The surface this binder covers is a long, mostly helical face of an ESAT-6-like protein from Bacillaceae. Hydrophobic side chains run down its length, with charged ones scattered alongside, and the binder lays two helices against it. Every structure here is computed, and so is every effect on binding; nothing has been measured.

The target's sequence is: MGEKIVINTDMVEKTAVKIREINNRIKDDFADVETAIRKLDSSWNSQAGKTVIGKFYNFRDQYSDARYQVVNDFSKILMQQVSPDYQKTEKANESLADAFK

The starting binder's sequence is: DLEEMEERFIALQASDQAYIKSLKRFAQEALEEAGDDEELERDAIELLELLEKVKGISERQFRMIDRQVRESR

Modelled complex:
Amino acid sequence: MGEKIVINTDMVEKTAVKIREINNRIKDDFADVETAIRKLDSSWNSQAGKTVIGKFYNFRDQYSDARYQVVNDFSKILMQQVSPDYQKTEKANESLADAFK
Amino acid sequence: DLEEMEERFIALQASDQAYIKSLKRFAQEALEEAGDDEELERDAIELLELLEKVKGISERQFRMIDRQVRESR
Repeated sequence: MGEKIVINTDMVEKTAVKIREINNRIKDDFADVETAIRKLDSSWNSQAGKTVIGKFYNFRDQYSDARYQVVNDFSKILMQQVSPDYQKTEKANESLADAFK
Repeated sequence: DLEEMEERFIALQASDQAYIKSLKRFAQEALEEAGDDEELERDAIELLELLEKVKGISERQFRMIDRQVRESR
């Protein structure tokens, strides 16, 4: 189990794609939540309703930036891991091992 | 790098949970104040149902990430 390290580039790429897909699905669901909050603000004609809308806007800015940063950084790291230069180096090491037979 | 990504996902998961919990509390307060206001009651229930759905999808995302990190070791 520990005698060699195998980097599974396919698994790493699949993870990047799934995270982005789920982030897009969550973004769509939060858009539905925003619509539901607007309906509630209209029906809940009170100071509490106005407070909810104000807190939603403040949280949305902080939350959207954090989620975007995480996905962007993760995508960058994954692309560096699966670049042709990185994979080419791993293949060259394996070919050197074969040459010793 | 995987350890840094795991810390970032833990922070993101905490943000999701706090956001969803705060909105659920507001929706529950609206439902309690609705009384016989059918429109307010319906709108509060709709928001609660959507928030439960988002909570489930968020938890699934972080479970998938955690599993991937464990399998990469």

Edits always refer to the binder, and each mutant is made from the best design so far and compared with it.

Start on the binder's first helix, where E33 lies against the target's W44 and hydrogen-bonds to it. How would E33I change the binder's engagement with the target? Predicted engagement stays about the same. The isoleucine still leans on W44 but cannot form the hydrogen bond, which suggests that a nonpolar contact can stand in for it. We keep the starting design.

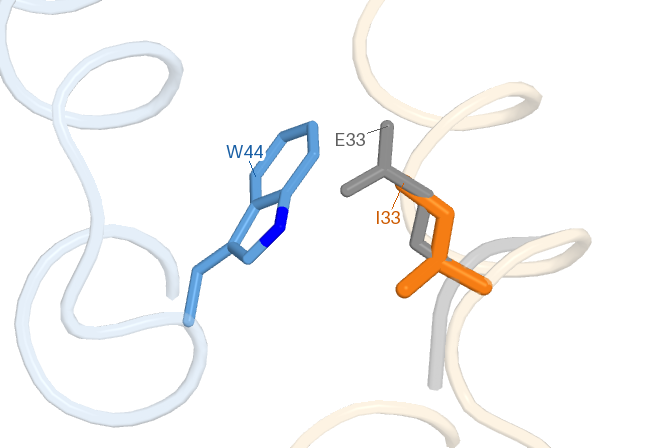
E33I beside the target's W44, with the old side chain in gray, the new one in orange and target residues in blue. In every panel, a dashed line is a polar contact in that particular model; the text goes by what most predictions agree on, which may be fewer bonds.

On the same helix, the binder's F26 touches the target's V52. Would you expect F26L to help this binder engage the target? Yes, it is predicted to help. Though smaller, leucine reaches a whole hydrophobic cluster on the target: L40, W44, V52, I53 and F56. Its branched shape probably settles among them more easily than a rigid ring does. This mutant becomes the best design so far.

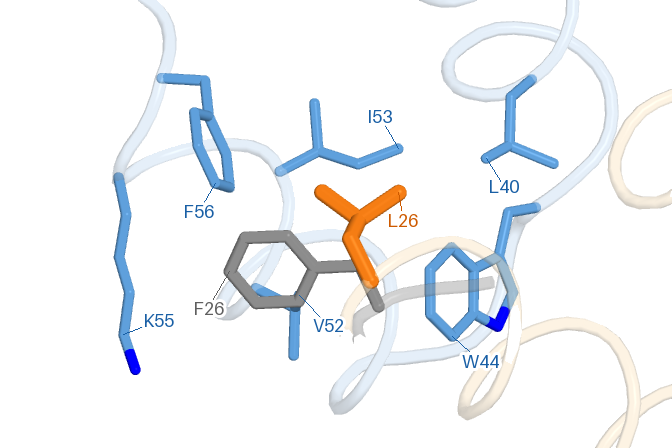
F26L among the target's L40, W44, V52, I53, K55 and F56.

Near the end of the binder's second helix, Q68 rests against the target's V12, T15 and L78 and hydrogen-bonds to T15. What happens to binding with Q68H? In the prediction, it stays about where it was. Histidine retains only the packing against T15, so the hydrogen bond and the wider contacts appear dispensable. The edit is not carried forward.

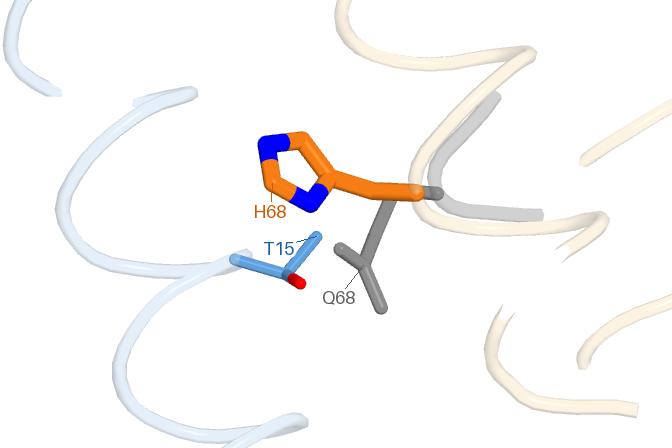
Q68H beside the target's T15, with the old binder overlaid on the new pose.

Earlier in the second helix, the binder's E46 forms a salt bridge with the target's K39, and its L51 touches the target's V33. Does the pair E46A and L51E improve recognition of the target? No, predicted recognition worsens. Neither new residue holds a lasting contact. Losing a charge pair could be the cause, as could putting a carboxylate where leucine met a hydrophobic partner, and this mutant cannot separate the two. Both edits are dropped.

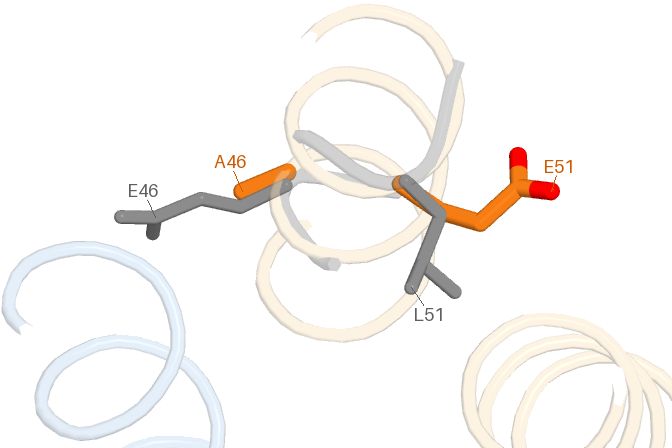
E46A and L51E, with the old binder overlaid on the new pose and no target residue near enough to draw.

Back on the first helix, the binder's Y19 sits against the target's F30 and Y63, while its A30 meets the target's L40 and W44. Which direction does binding move with Y19H and A30V? Downward, by the computation. Histidine leaves both of tyrosine's partners for the target's F59, whereas valine keeps alanine's. The lost aromatic packing may be responsible, or valine may crowd a place that suits alanine. We keep neither.

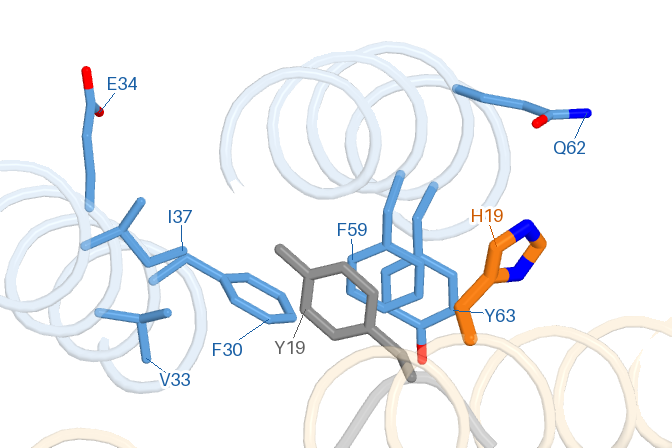
Y19H with target residues including F30, F59 and Y63.

Take the binder's Y19 again, on the target's F30 and Y63, along with its second-helix I65, which touches the target's I19 and F74. How would Y19V with I65F change engagement? The pair is predicted to weaken it. Valine, like histidine, contacts only the target's F59, and phenylalanine keeps F74 but loses I19. Both positions give up hydrophobic partners, so either could account for the decline, and the mutant is set aside.

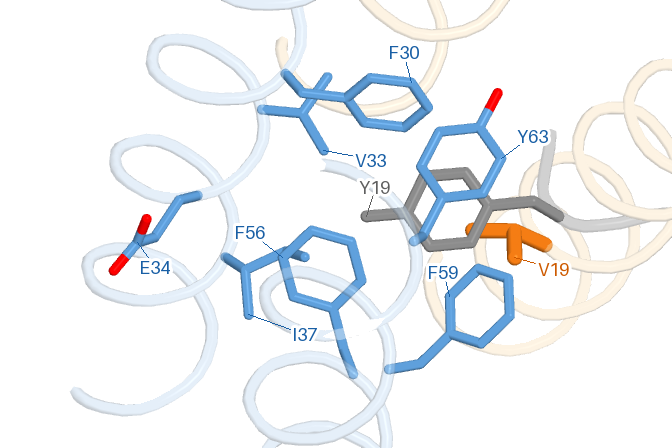
Y19V with target residues including F30, F56, F59 and Y63.

The binder's L47, in the second helix, lies across the target's A36 and I37. Should L47A help the binder engage? No, it is expected to hinder engagement. Alanine hardly reaches either residue. The likely lesson is that this hydrophobic patch needs a side chain long enough to cover it, and leucine stays.

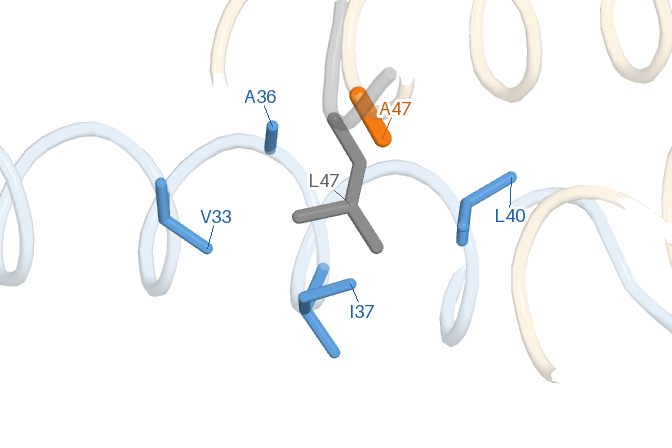
L47A facing the target's V33, A36, I37 and L40.

The binder's E29, in the first helix, leans on the target's W44. What happens to binding if we reverse its charge with E29R? Modelled binding stays put. Arginine keeps W44 and adds the target's V52. Neither partner is charged, so the carbon stem of the side chain may matter more than the sign at its tip. The best design so far stands.

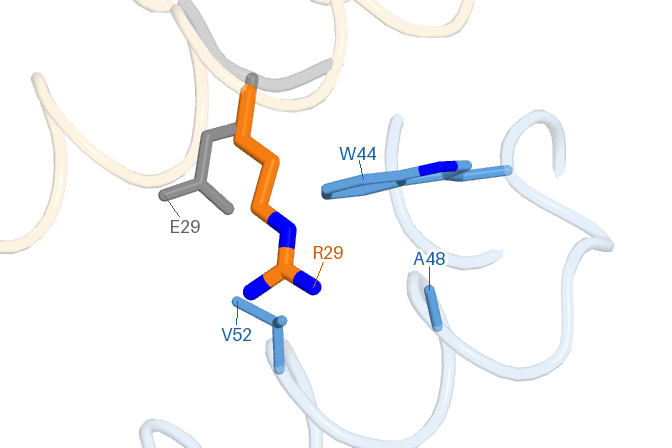
E29R near the target's W44, A48 and V52.

Also on the first helix, the binder's F9 has no lasting target contact in the current design, and its L23 touches the target's I37 and F56. Do F9A and L23R together give better recognition? Yes, predicted recognition improves. Arginine preserves leucine's contacts and adds a salt bridge to the target's E34. Alanine now meets the target's F74, as does the binder's R8, and the binder's M5 gains the target's L78. Removing a bulky ring may let the helix sit closer, and the new charge pair may help too, but neither edit is tested alone. Both go into the new best design so far.

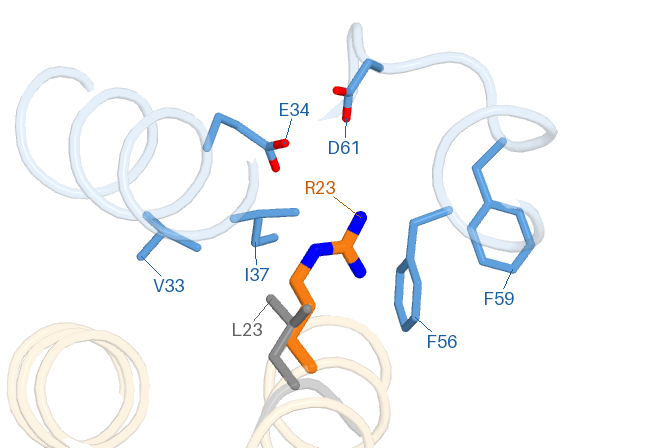
L23R with target residues including E34, I37 and F56.

The binder's own L40, early in the second helix, rests on the target's W44. Which way does binding move with L40A? The prediction moves downward. Alanine touches the target's S43 instead, and far along the interface the binder's R8 and A9 lose the target's F74. Taking hydrophobic cover away from the tryptophan is the simplest explanation. Leucine is retained.

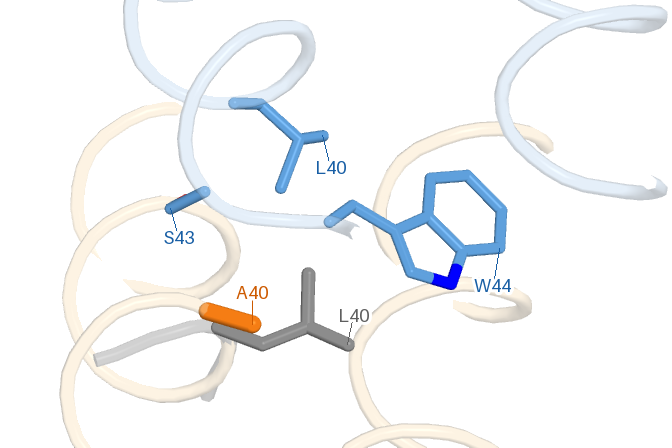
The binder's L40A near the target's L40, S43 and W44.

Midway along the second helix, the binder's V54 contacts the target's I26, D29 and F30. How would V54L change engagement? It leaves computed engagement much as it was. Leucine holds on to I26 and F30 while losing D29, so either side chain seems able to serve the hydrophobic partners. We stay with valine.

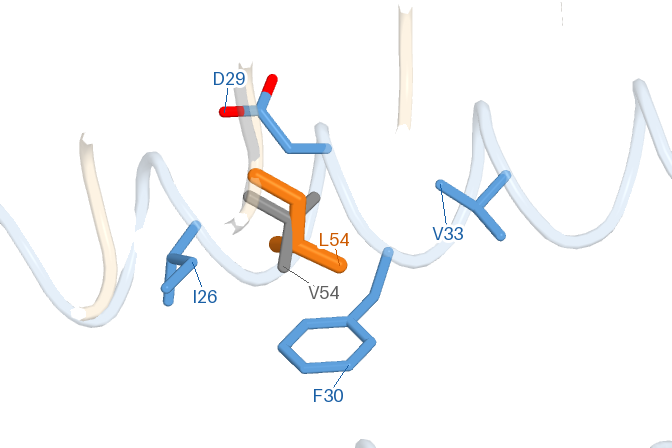
V54L beside the target's I26, D29, F30 and V33.

One turn on, the binder's I57 touches the target's I26. Would you expect I57D to help? No, predicted engagement seems unaffected. Aspartate still contacts I26 and forms a salt bridge with the target's R25, but it also comes close to the target's negatively charged D29. Attraction and repulsion may roughly cancel, or the position may simply be tolerant. The edit is not adopted.

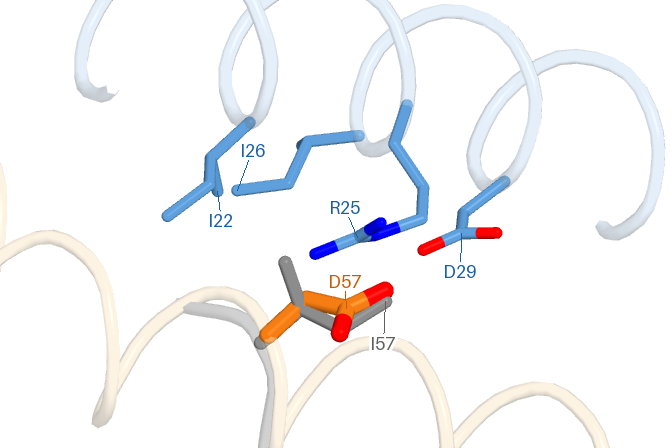
I57D among the target's I22, R25, I26 and D29.

Another turn on, the binder's Q61 lies against the target's I22 and hydrogen-bonds to both the target's R67 and the backbone of its I19. What happens to binding with Q61W? Predicted binding falls sharply. Tryptophan finds hydrophobic company in the target's I19, I22, V71 and F74, yet makes neither hydrogen bond. Contacts near both ends of the binder also disappear. The big ring probably disturbs the fit while leaving polar groups unpartnered, so glutamine stays.

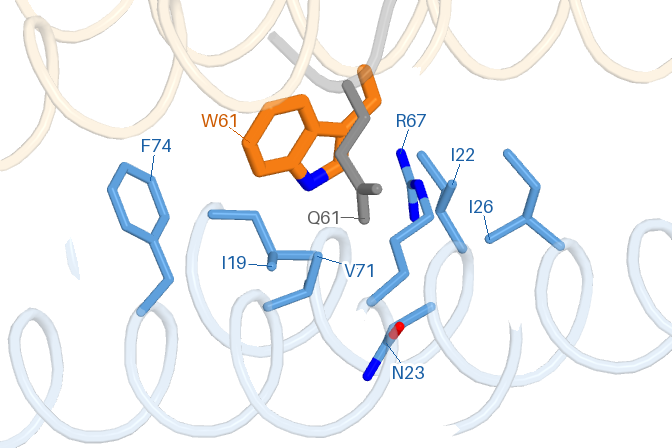
Q61W among target residues including I19, I22, R67, V71 and F74.

Return to the binder's Q68, which hydrogen-bonds to the target's T15 and packs against it, V12 and L78. Does Q68W improve recognition? No, recognition is predicted to be far worse. The ring lies against the target's M11 and V12, away from T15 and L78. Histidine also gave up the hydrogen bond, at no evident cost, so tryptophan's bulk or its departure from T15 is the likelier trouble. This edit is dropped.

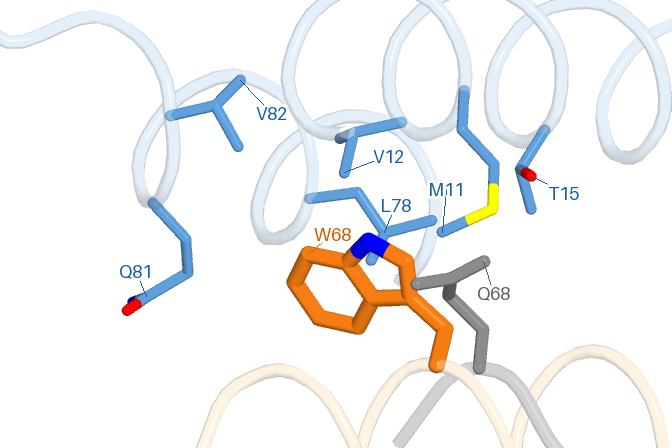
Q68W with target residues including M11, V12, T15 and L78.

On the first helix, the binder's D16 hydrogen-bonds to the target's Y63 and forms a salt bridge with its R67. The binder's E33 lies on the target's W44, hydrogen-bonding to it and to the target's S46. Which direction does binding move with D16Y and E33F? Downward, in the model. Tyrosine packs against the target's F30, Y63 and R67, and phenylalanine against W44 and S46, but those polar bonds are all gone. Since isoleucine was tolerated at binder position 33 in the starting design, suspicion leans toward D16Y, although phenylalanine could carry its own cost. Neither is kept.

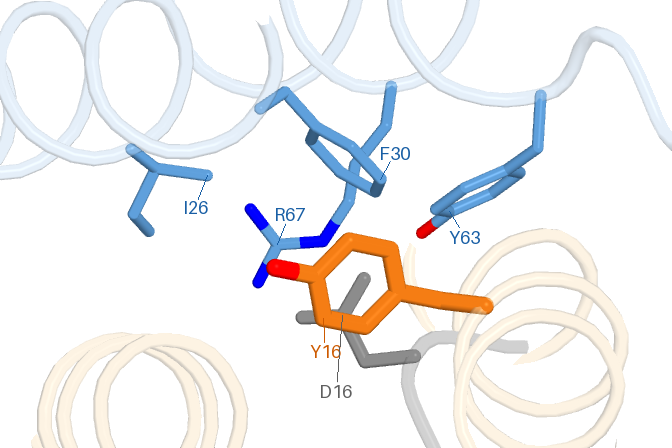
D16Y beside the target's I26, F30, Y63 and R67.

The binder's L26 sits among the target's L40, W44, V52, I53 and F56. How would L26R change engagement? It weakens predicted engagement. Of that cluster, arginine keeps only F56, turning instead to the target's K55 and hydrogen-bonding to its backbone. A charged group is presumably ill suited to so nonpolar a site, and the new bond does not appear to repay the lost packing. Leucine remains.

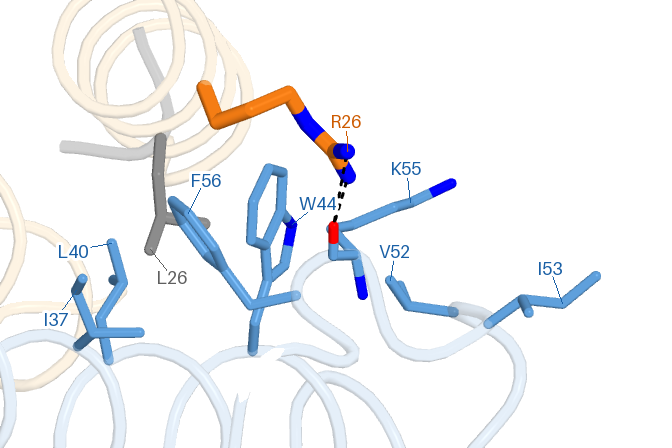
L26R with target residues including L40, W44, V52, I53, K55 and F56.

Near the start of the second helix, the binder's E39 touches the target's S43. Would E39Q help the binder engage? No, engagement looks about the same in the prediction. Glutamine only grazes S43, and the other contacts hold, suggesting that this peripheral contact and its charge contribute little. The best design so far is unchanged.

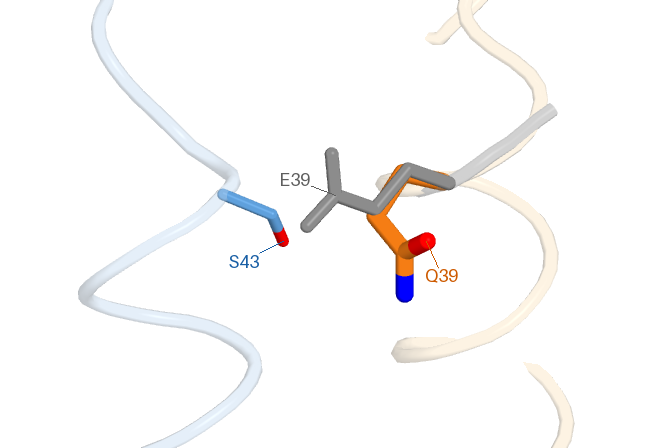
E39Q beside the target's S43.

The binder's Y19 now packs against the target's F30, V33 and Y63 and hydrogen-bonds to its E34, while the binder's I57 touches the target's I26. What happens to binding with Y19R and I57D? Computed binding stays roughly level. Arginine keeps Y63 and forms a salt bridge with the target's D61. Aspartate, already neutral in effect on its own, stays on I26 and near the target's D29, this time without the bridge to R25. An aromatic ring thus seems optional at binder position 19, perhaps because a long side chain with a charged partner can compensate. The pair is not carried forward.

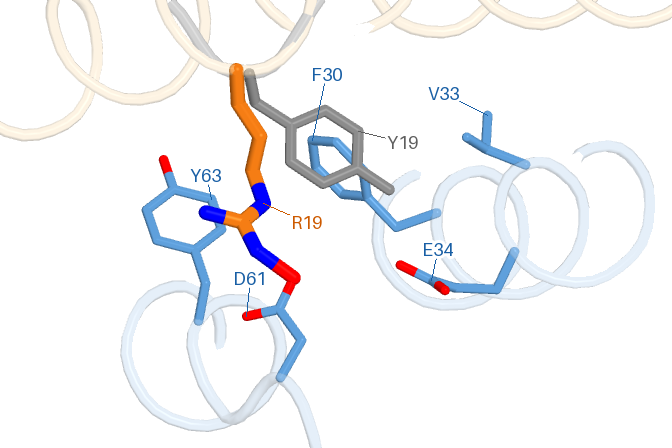
Y19R with the target's F30, V33, E34, D61 and Y63.

The best design overall carries F9A, L23R and F26L. It is predicted to bind far better than the starting design, and its interface is modelled with confidence.

Its sequence is: DLEEMEERAIALQASDQAYIKSRKRLAQEALEEAGDDEELERDAIELLELLEKVKGISERQFRMIDRQVRESR

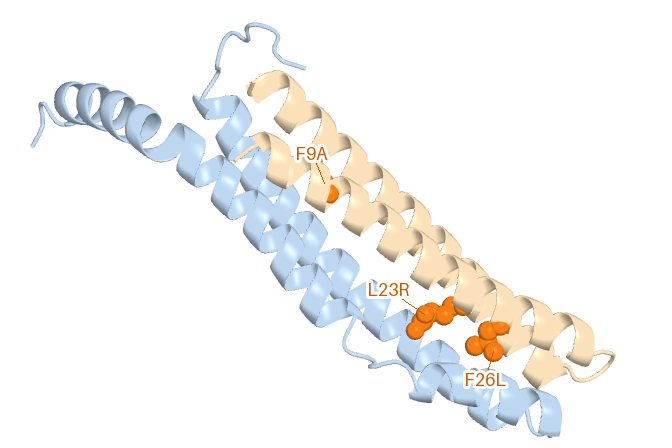
The final complex, with the target in pale blue, the binder in pale orange and the side chains that differ from the start as orange spheres.

So what does this target want from a binder? The predictions favor well-fitted aliphatic side chains on its hydrophobic patches: leucine at binder position 26 for the cluster around the target's W44, I53 and F56, leucine at 40 for W44, and leucine at 47 for the target's A36 and I37. They favor alanine at binder position 9 together with arginine at 23, which combines packing with a salt bridge to the target's E34.

They also favor keeping the polar contacts around the target's R67, clearly for the binder's Q61 and more tentatively for its D16. Binder position 19 fares best with tyrosine or arginine, both of which reach the target's Y63, though that evidence comes from paired edits, as does the case for keeping the binder's E46 and L51. Binder positions 29, 33, 39, 54 and 57 show some latitude, and 68 accepts glutamine or histidine.

What the predictions discourage is shortening the binder's leucines at 40 and 47, putting arginine at 26 and, most strongly, placing tryptophan at 61 or 68. On this surface, a side chain's fit appears to count for more than its size.